# Designing a minibinder against a MoaD/ThiS family protein

The target was a MoaD/ThiS family protein from unclassified Anaerolineae.

Target sequence: MNVNFYATLRLITGKKTVSLDHLPDGVTVREVLEECFKLYPALRAELMKNDQEMLGHVHFFVNGRDVPYLPDVLETRISRSDKLDVFPAVGGGSGWGNGW

Starting binder: MVEKIKKLIRKYPLDKKLADRLIELIDKHGDEDEDVKAVYMLYRFYVKRGEASDEVIETLIQILEYA

Here is the predicted structure of the unmutated complex.
């Protein structure tokens, strides 16, 4: 499955798209993120507030739908055919979920 | 898609210099560029929430500059 990274995240990955072809259909968004963090440890600080939550204004879109607004959030299950787009904190600020 | 983005930017005219720069980059990349498609998706998300800002526009510019 393919994960598309944008903006400054590409400085960390060195490429637009990271392929995780060993992951089966039905893995969670969390499992996808953890595999990305194994490959590119610096991504964790850019995307995660803690082990349970992404940073505010960070976006992980599954077919154009942002993960924090999906019912299962990080436990959302995805398939190899889903379009995965990951953006750094939009607007230069993290912490929408922190009461800014 | 380019025209849809331009209409959206003009409807919510934040900083003119930022808007003009974003439009210039969108025109440079063209309608079928995946980064332009991503910019449209992301801006529409913020506009629908009433949360579009100059900072959002700056991030969109960054996306296209790193394309």
């Amino acid at each position: 499955m393919n994960v598309n990274f944008y903006a400054t995240l590409r400085l960390i990955t060195g490429k637009k798209t990271v392929s995780l072809d060993h992951l089966p259909d039905g893995v969670t968004v969390r499992e996808v993120l953890e595999e990305c963090f194994k490959l590119y440890p610096a991504l964790r600080a850019e995307l995660m507030k803690n082990d349970q939550e992404m940073l505010g204004h960070v976006h992980f879109f599954v077919n154009g739908r942002d993960v924090p607004y999906l019912p299962d959030v990080l436990e959302t299950r995805i398939s190899r055919s889903d379009k995965l787009d990951v953006f750094p904190a939009v607007g230069g600020g993290s912490g929408w979920g922190n009461g800014w | 898609m380019v025209e849809k983005i331009k209409k959206l930017i003009r409807k919510y005219p934040l900083d003119k210099k930022l808007a003009d720069r974003l439009i210039e980059l969108i025109d440079k990349h063209g309608d079928e560029d995946e980064d332009v498609k991503a910019v449209y998706m992301l801006y529409r998300f913020y506009v629908k929430r009433g949360e579009a800002s100059d900072e959002v526009i700056e991030t969109l510019i960054q996306i296209l500059e790193y394309a």

All structures, and all verdicts on whether binding rose, fell or held, were computed rather than measured.

## Helix 3 and its surroundings

The first mutant combined S53N, in a binder loop, with I57L, in helix 4. Neither original residue had a lasting contact with the target. Computed binding was essentially unchanged, and the starting design remained the baseline. The new residues also stayed off the target, although the binder's Asp35 gained a salt bridge to target Lys16.

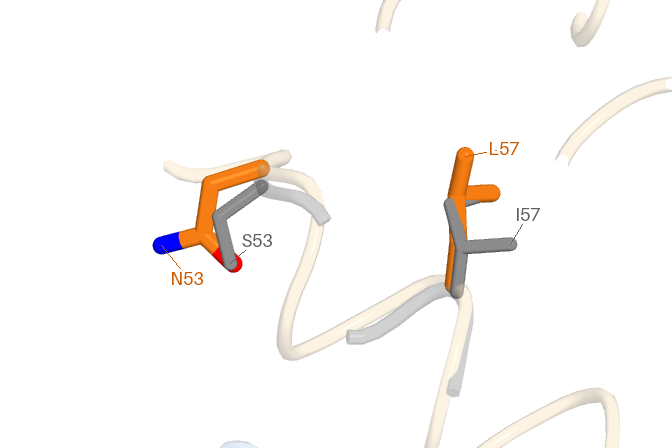
S53N and I57L, with no target residue near enough to draw; close-ups show old side chains in gray, new ones in orange and any target residues in blue. These views use one predicted model apiece and draw its polar contacts as dashes; the text goes by what most predictions agree on, which may be fewer bonds.

A38L, L42V and Y46S altered helix 3. Ala38 had rested against target Tyr6 and Phe87, and Leu42 against His59, Phe61, Phe87 and Val90. Tyr46 had hydrogen-bonded to target His59 and touched Val90. This mutant ranked far lower, and the model could not place it reliably on the target. Leucine may have crowded a space suited to alanine, while valine and serine may have left hydrophobic surface uncovered, but these effects were not separated.

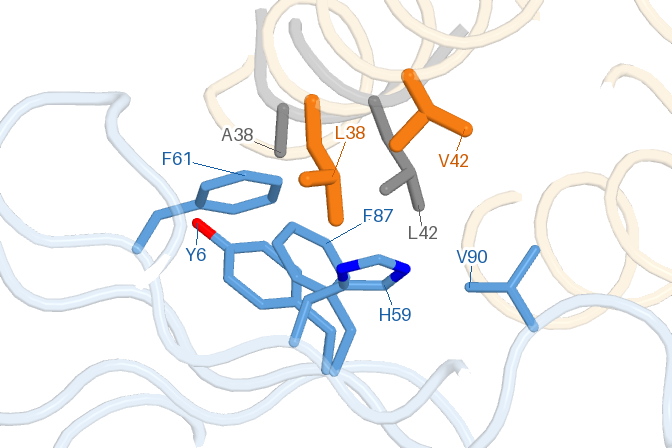
A38L and L42V, laid onto the earlier design's pose, beside target Tyr6, His59, Phe61, Phe87 and Val90.

L14F changed a loop residue that did not engage the target. It came with T59A in helix 4, where threonine had touched target Val90 and hydrogen-bonded to the backbone of Gly91. Computed binding went up, and both mutations entered the baseline. Ala59 kept the Val90 contact without the hydrogen bond, Phe14 made no steady contact, and the binder's Leu42 and Val56 lost touch with Val90. These contacts did not explain the gain, though they suggested that the hydrogen bond was dispensable.

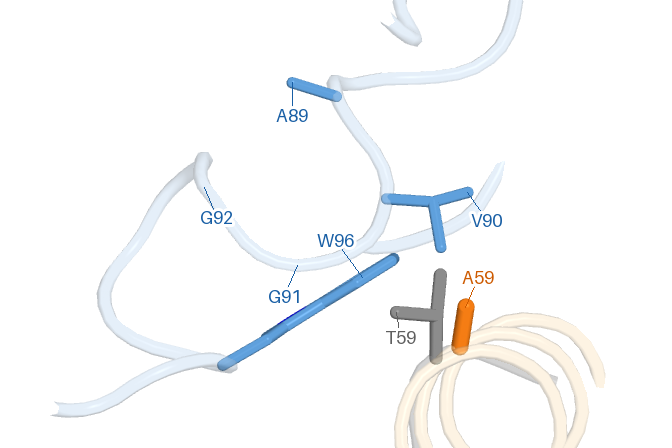
T59A with target Ala89, Val90, Gly91, Gly92 and Trp96.

Next came E34D, R49N and Q62E. In helix 3, Glu34 had grazed target Tyr6 and Lys83, while Arg49 had lain against Tyr69 and hydrogen-bonded to it. Gln62, in helix 4, had touched target Ala7. The mutant underperformed in silico. Asp34 had no stable partner, Asn49 only brushed Tyr69, and Glu62 touched Ala7 and Thr8. Asparagine was plausibly too short to replace arginine, although the other mutations could have contributed.

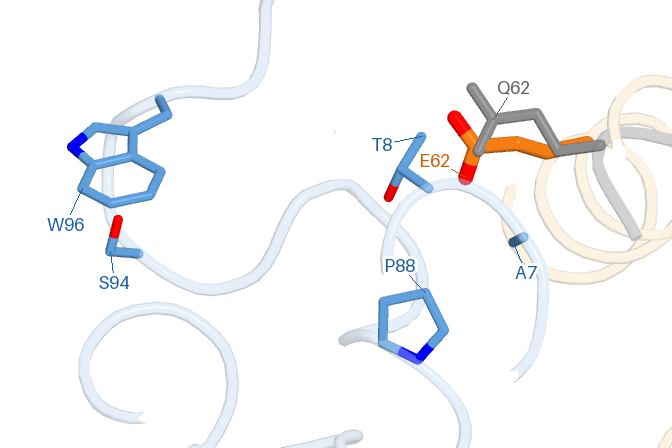
Q62E among target Ala7, Thr8, Pro88, Ser94 and Trp96.

D15S and D33S removed two negative charges from binder loops, at positions with no steady target contact. The pair was predicted to be neutral and was not kept. The serines likewise found no partner, suggesting that these charges mattered little to recognition.

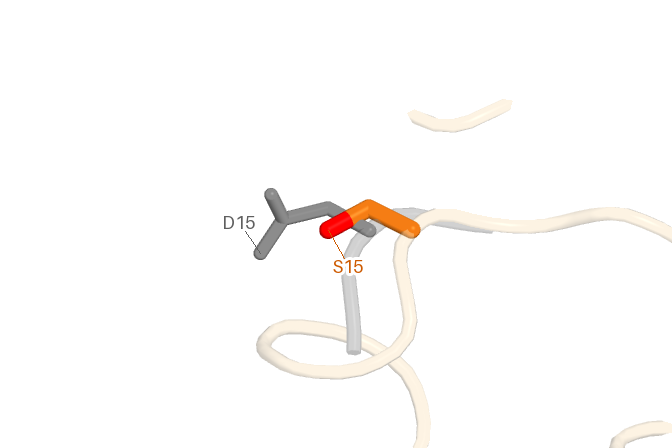
D15S, with no target residue close enough to show.

## Helix 4 and the rim of the interface

E55I and I63A both lay in helix 4, where Glu55 had touched target Gly91 and Ile63 had nestled against Tyr6 and Phe87. Computed binding dropped sharply. Ile55 reached both Val90 and Gly91, but Ala63 left the aromatic rings and merely skimmed target Ala7. A likely reading was that a methyl group could not fill the space of isoleucine, and that the added contact at position 55 did not compensate.

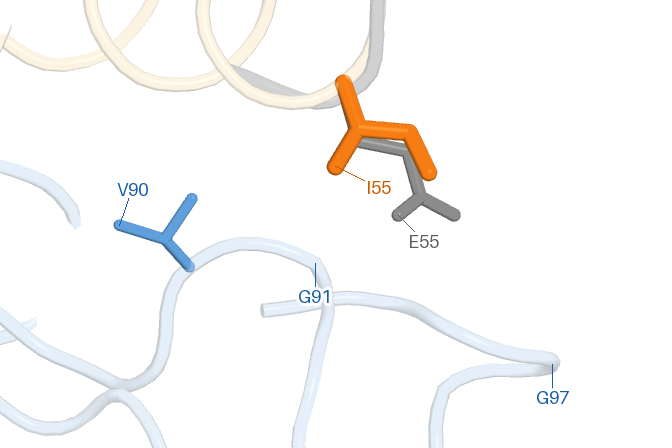
E55I near target Val90, Gly91 and Gly97.

The loop mutation E32D was then combined with S53N and I57L, all at positions lacking a regular target partner. The mutant ranked about level with the baseline, which stayed in place. None of the replacements engaged the target, consistent with mild changes outside the interface.

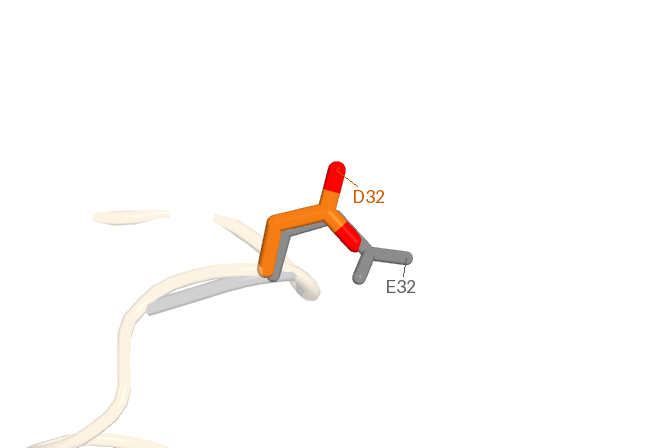
E32D, with no target residue within drawing range.

Y66Q and A67F changed the binder's C-terminus. Tyr66 had covered target Ala7, Thr8 and Leu11 and made a backbone hydrogen bond to Arg10, while Ala67 had lightly touched target Arg10 and Lys16. By the model, this mutant was far less likely to bind, and no dependable bound arrangement emerged. Loss of the aromatic ring, added bulk at the terminus, or both could have been responsible.

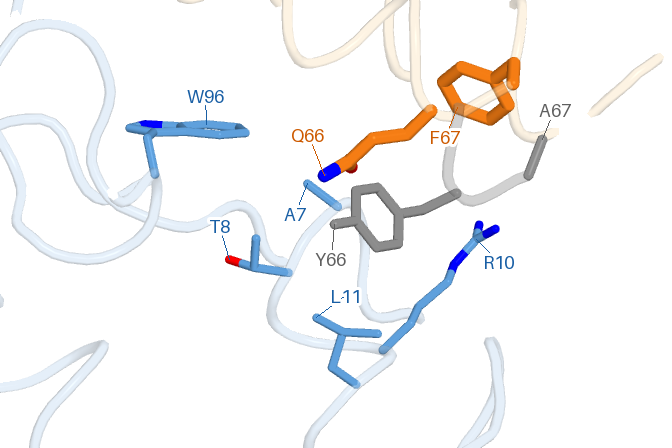
Y66Q and A67F with target Ala7, Thr8, Arg10, Leu11 and Trp96.

Another mutant carried E34Q, D35K and A67S. Asp35 had formed a salt bridge with target Arg10. Glu34 had made only glancing contact with target Tyr6 and Lys83, as had Ala67 with Arg10 and Lys16. The combination was predicted to be strongly deleterious, and its position on the target was uncertain. Charge reversal was the likeliest cause, since Lys35 would have faced a positive patch, but it was not tested alone.

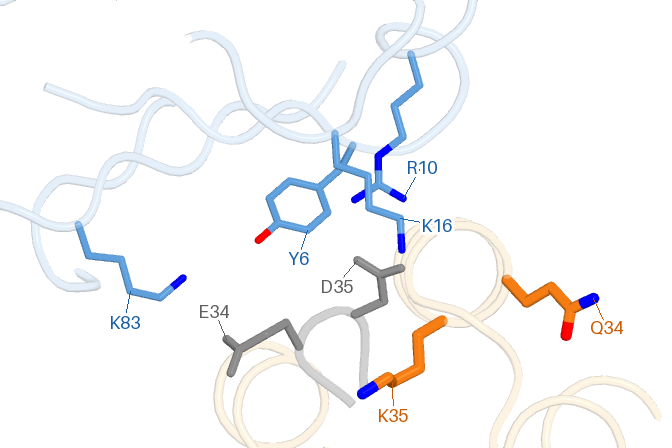
D35K and E34Q, superimposed on the earlier design's pose, with target Tyr6, Arg10, Lys16 and Lys83.

Q62K and Y66R put positive charges into helix 4, where Gln62 had met target Ala7 and Tyr66 had engaged Ala7, Thr8, Arg10 and Leu11. The mutant ranked far below the baseline. Arg66 retained only Ala7 and Thr8, and Lys62 lay against Trp96 and Trp100 in the target's tail. The binder's Ala59 and Ile63 also picked up Trp100, while losing Val90 and Tyr6 respectively. Contacts with the tail apparently could not replace the original packing, and positive charge near target Arg10 may have added a penalty.

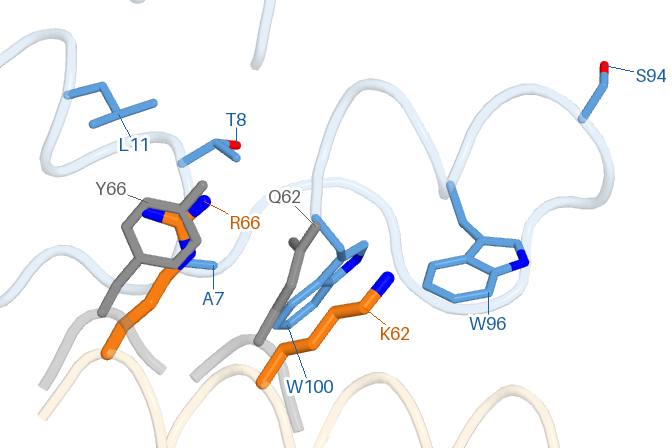
Y66R and Q62K amid target Ala7, Thr8, Leu11, Ser94, Trp96 and Trp100.

## The framework around the contact helices

Y43F and V47A, in helix 3, were tried together with S53N. None of the three original residues had been in sustained contact with the target. This mutant outperformed the baseline in silico and replaced it, carrying all three mutations forward. The new residues did not engage the target either, so contacts offered no explanation. Because S53N had appeared in two neutral mutants, an indirect effect of the helix 3 changes on the binder's own packing was one possibility.

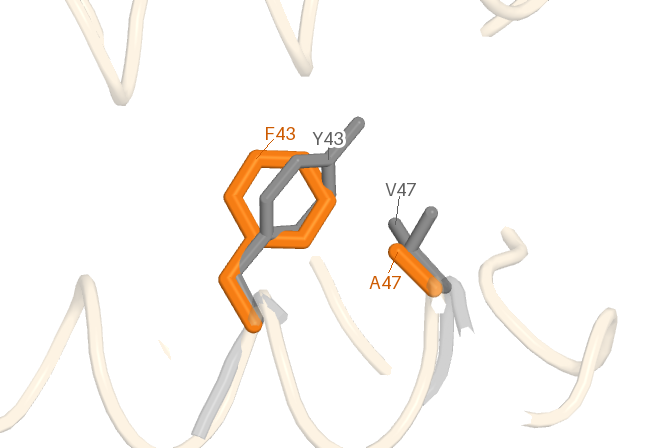
Y43F and V47A, with no target residue near enough to appear.

E32D and K48E changed a loop residue and a helix 3 residue, neither with a steady target partner. Computed binding held, and the baseline was retained. Asp32 and Glu48 remained uninvolved, which probably explained why a charge reversal was tolerated here.

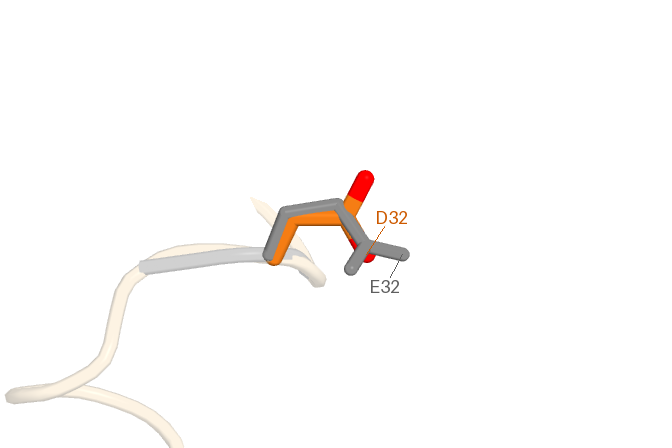
E32D in its loop, too far from the target for any of its residues to be drawn.

D27E in helix 2 and R44S in helix 3 also replaced residues outside the contact surface. The prediction was neutral, so neither was adopted. Glu27 and Ser44 formed no lasting contacts and presumably left the binding face intact.

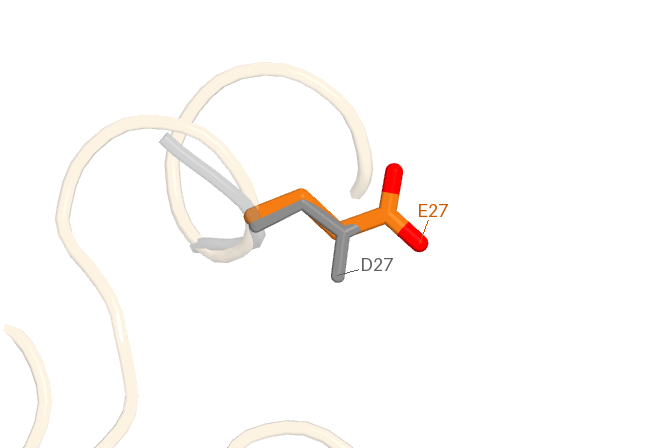
D27E, with no target residue in close range.

## The helix ends facing target Ala7 and Tyr69

Q62M and I63A altered neighbors in helix 4. In this baseline, Gln62 had touched target Ala7 and Thr8, and Ile63 had touched Tyr6 and Phe87. The mutant underperformed by a wide margin in silico and could not be positioned with confidence. Both mutants containing I63A had now fallen steeply, which strengthened the case for a bulky hydrophobic residue there without isolating its effect.

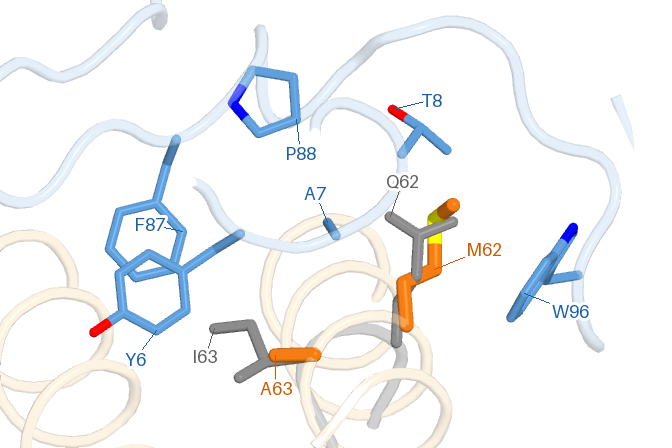
Q62M and I63A beside target Tyr6, Ala7, Thr8, Phe87, Pro88 and Trp96.

K11Q, D27E and I57L were spread over helices 1, 2 and 4, at sites with no persistent target contact. The ranking hardly moved, and the baseline stood. The replacements also stayed clear of the target, so these sites seemed tolerant of modest changes.

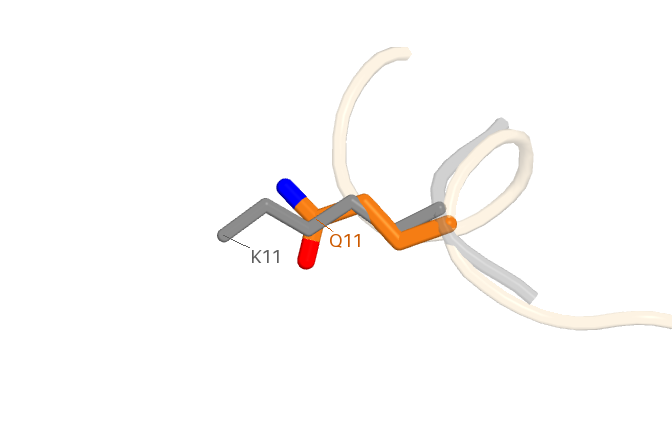
K11Q, with no target residue sufficiently close to include.

Q62Y and A67Q replaced the glutamine lying against target Ala7 and Thr8 and the alanine that skirted target Arg10 and Lys16. Computed binding went down steeply. Tyr62 kept both contacts and added target Trp96, while Gln67 had no steady partner. Elsewhere, the binder's Glu55, Ala59 and Ile63 lost target Gly91, Val90 and Tyr6 respectively. The larger ring may have disturbed the seating of helix 4, though a role for Gln67 could not be excluded.

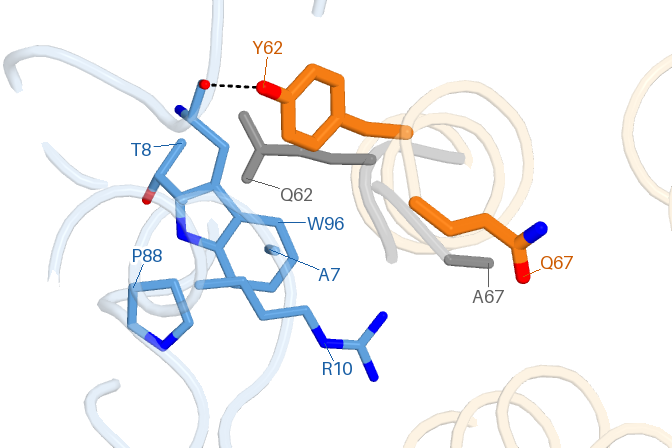
Q62Y and A67Q with target Ala7, Thr8, Arg10, Pro88 and Trp96.

K16E and D20N changed charges on the binder's helix 2, where neither residue had held a target contact. By the model, the mutant was about as likely to bind as the baseline, and it was not carried forward. Glu16 and Asn20 also lacked partners, probably lying too far away to matter.

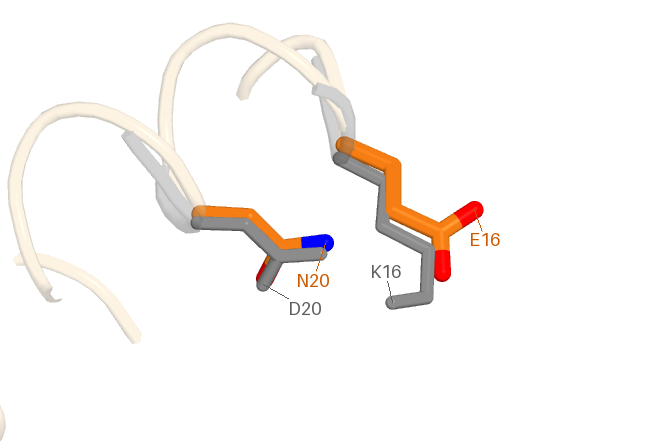
The binder's K16E and D20N, with no target residue near enough to display.

R49N was paired with Y66F. Arg49 had leaned on and hydrogen-bonded to target Tyr69, and Tyr66 had contacted Ala7, Thr8, Arg10 and Leu11. The mutant ranked lower. Phe66 preserved the packing and the backbone hydrogen bond to Arg10, whereas Asn49 lost Tyr69. Together with the earlier R49N mutant, this pointed to the missing arginine, although a contribution from the tyrosine hydroxyl remained possible.

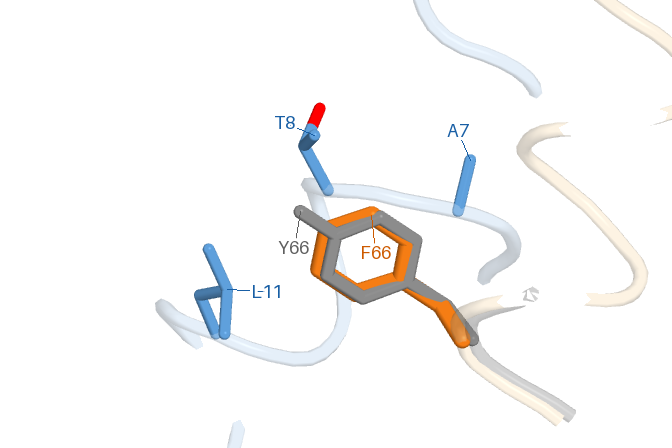
Y66F against target Ala7, Thr8 and Leu11.

## The interface as a whole

The best design carried L14F, Y43F, V47A, S53N and T59A. It ranked far higher than the start, and its interface was predicted with confidence.

Final binder: MVEKIKKLIRKYPFDKKLADRLIELIDKHGDEDEDVKAVYMLFRFYAKRGEANDEVIEALIQILEYA

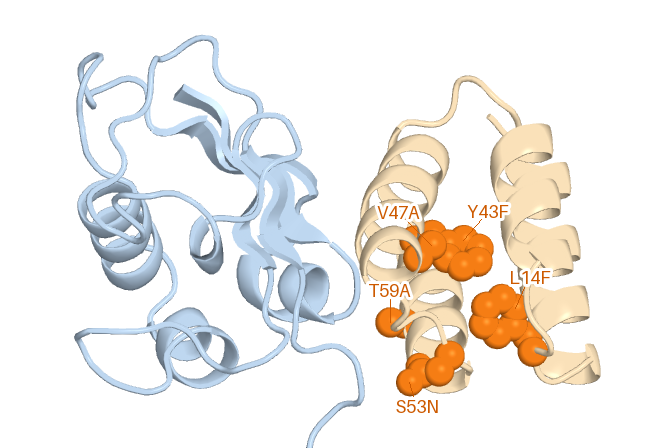
The final complex, with the target in pale blue, the binder in pale orange and side chains that differ from the start as orange spheres.

The predictions favored an interface carried by helices 3 and 4. On helix 3, small Ala38 and hydrophobic Met41, Leu42 and Phe45 covered the target's strand surface around Tyr6, His59, Phe61 and Phe87. Polar anchors surrounded them: acidic Asp35 for target Arg10 and Lys16, Tyr46 for His59, and the long Arg49 for Tyr69. On helix 4, Glu55 and small Ala59 met target Gly91 and Val90, Gln62 met Ala7 and Thr8, bulky Ile63 met Tyr6 and Phe87, and an aromatic ring at position 66 covered Ala7, Thr8 and Leu11.

The model disfavored mutants that shortened residue 49 or 63, made residue 35 positive, removed the ring at 66, put lysine or tyrosine at 62, or reshaped positions 38, 42 and 46 together. Each of these lessons came from combined mutations. Changes away from the interface were mostly neutral, and both predicted gains left the main hydrophobic side chains and charged anchors in place.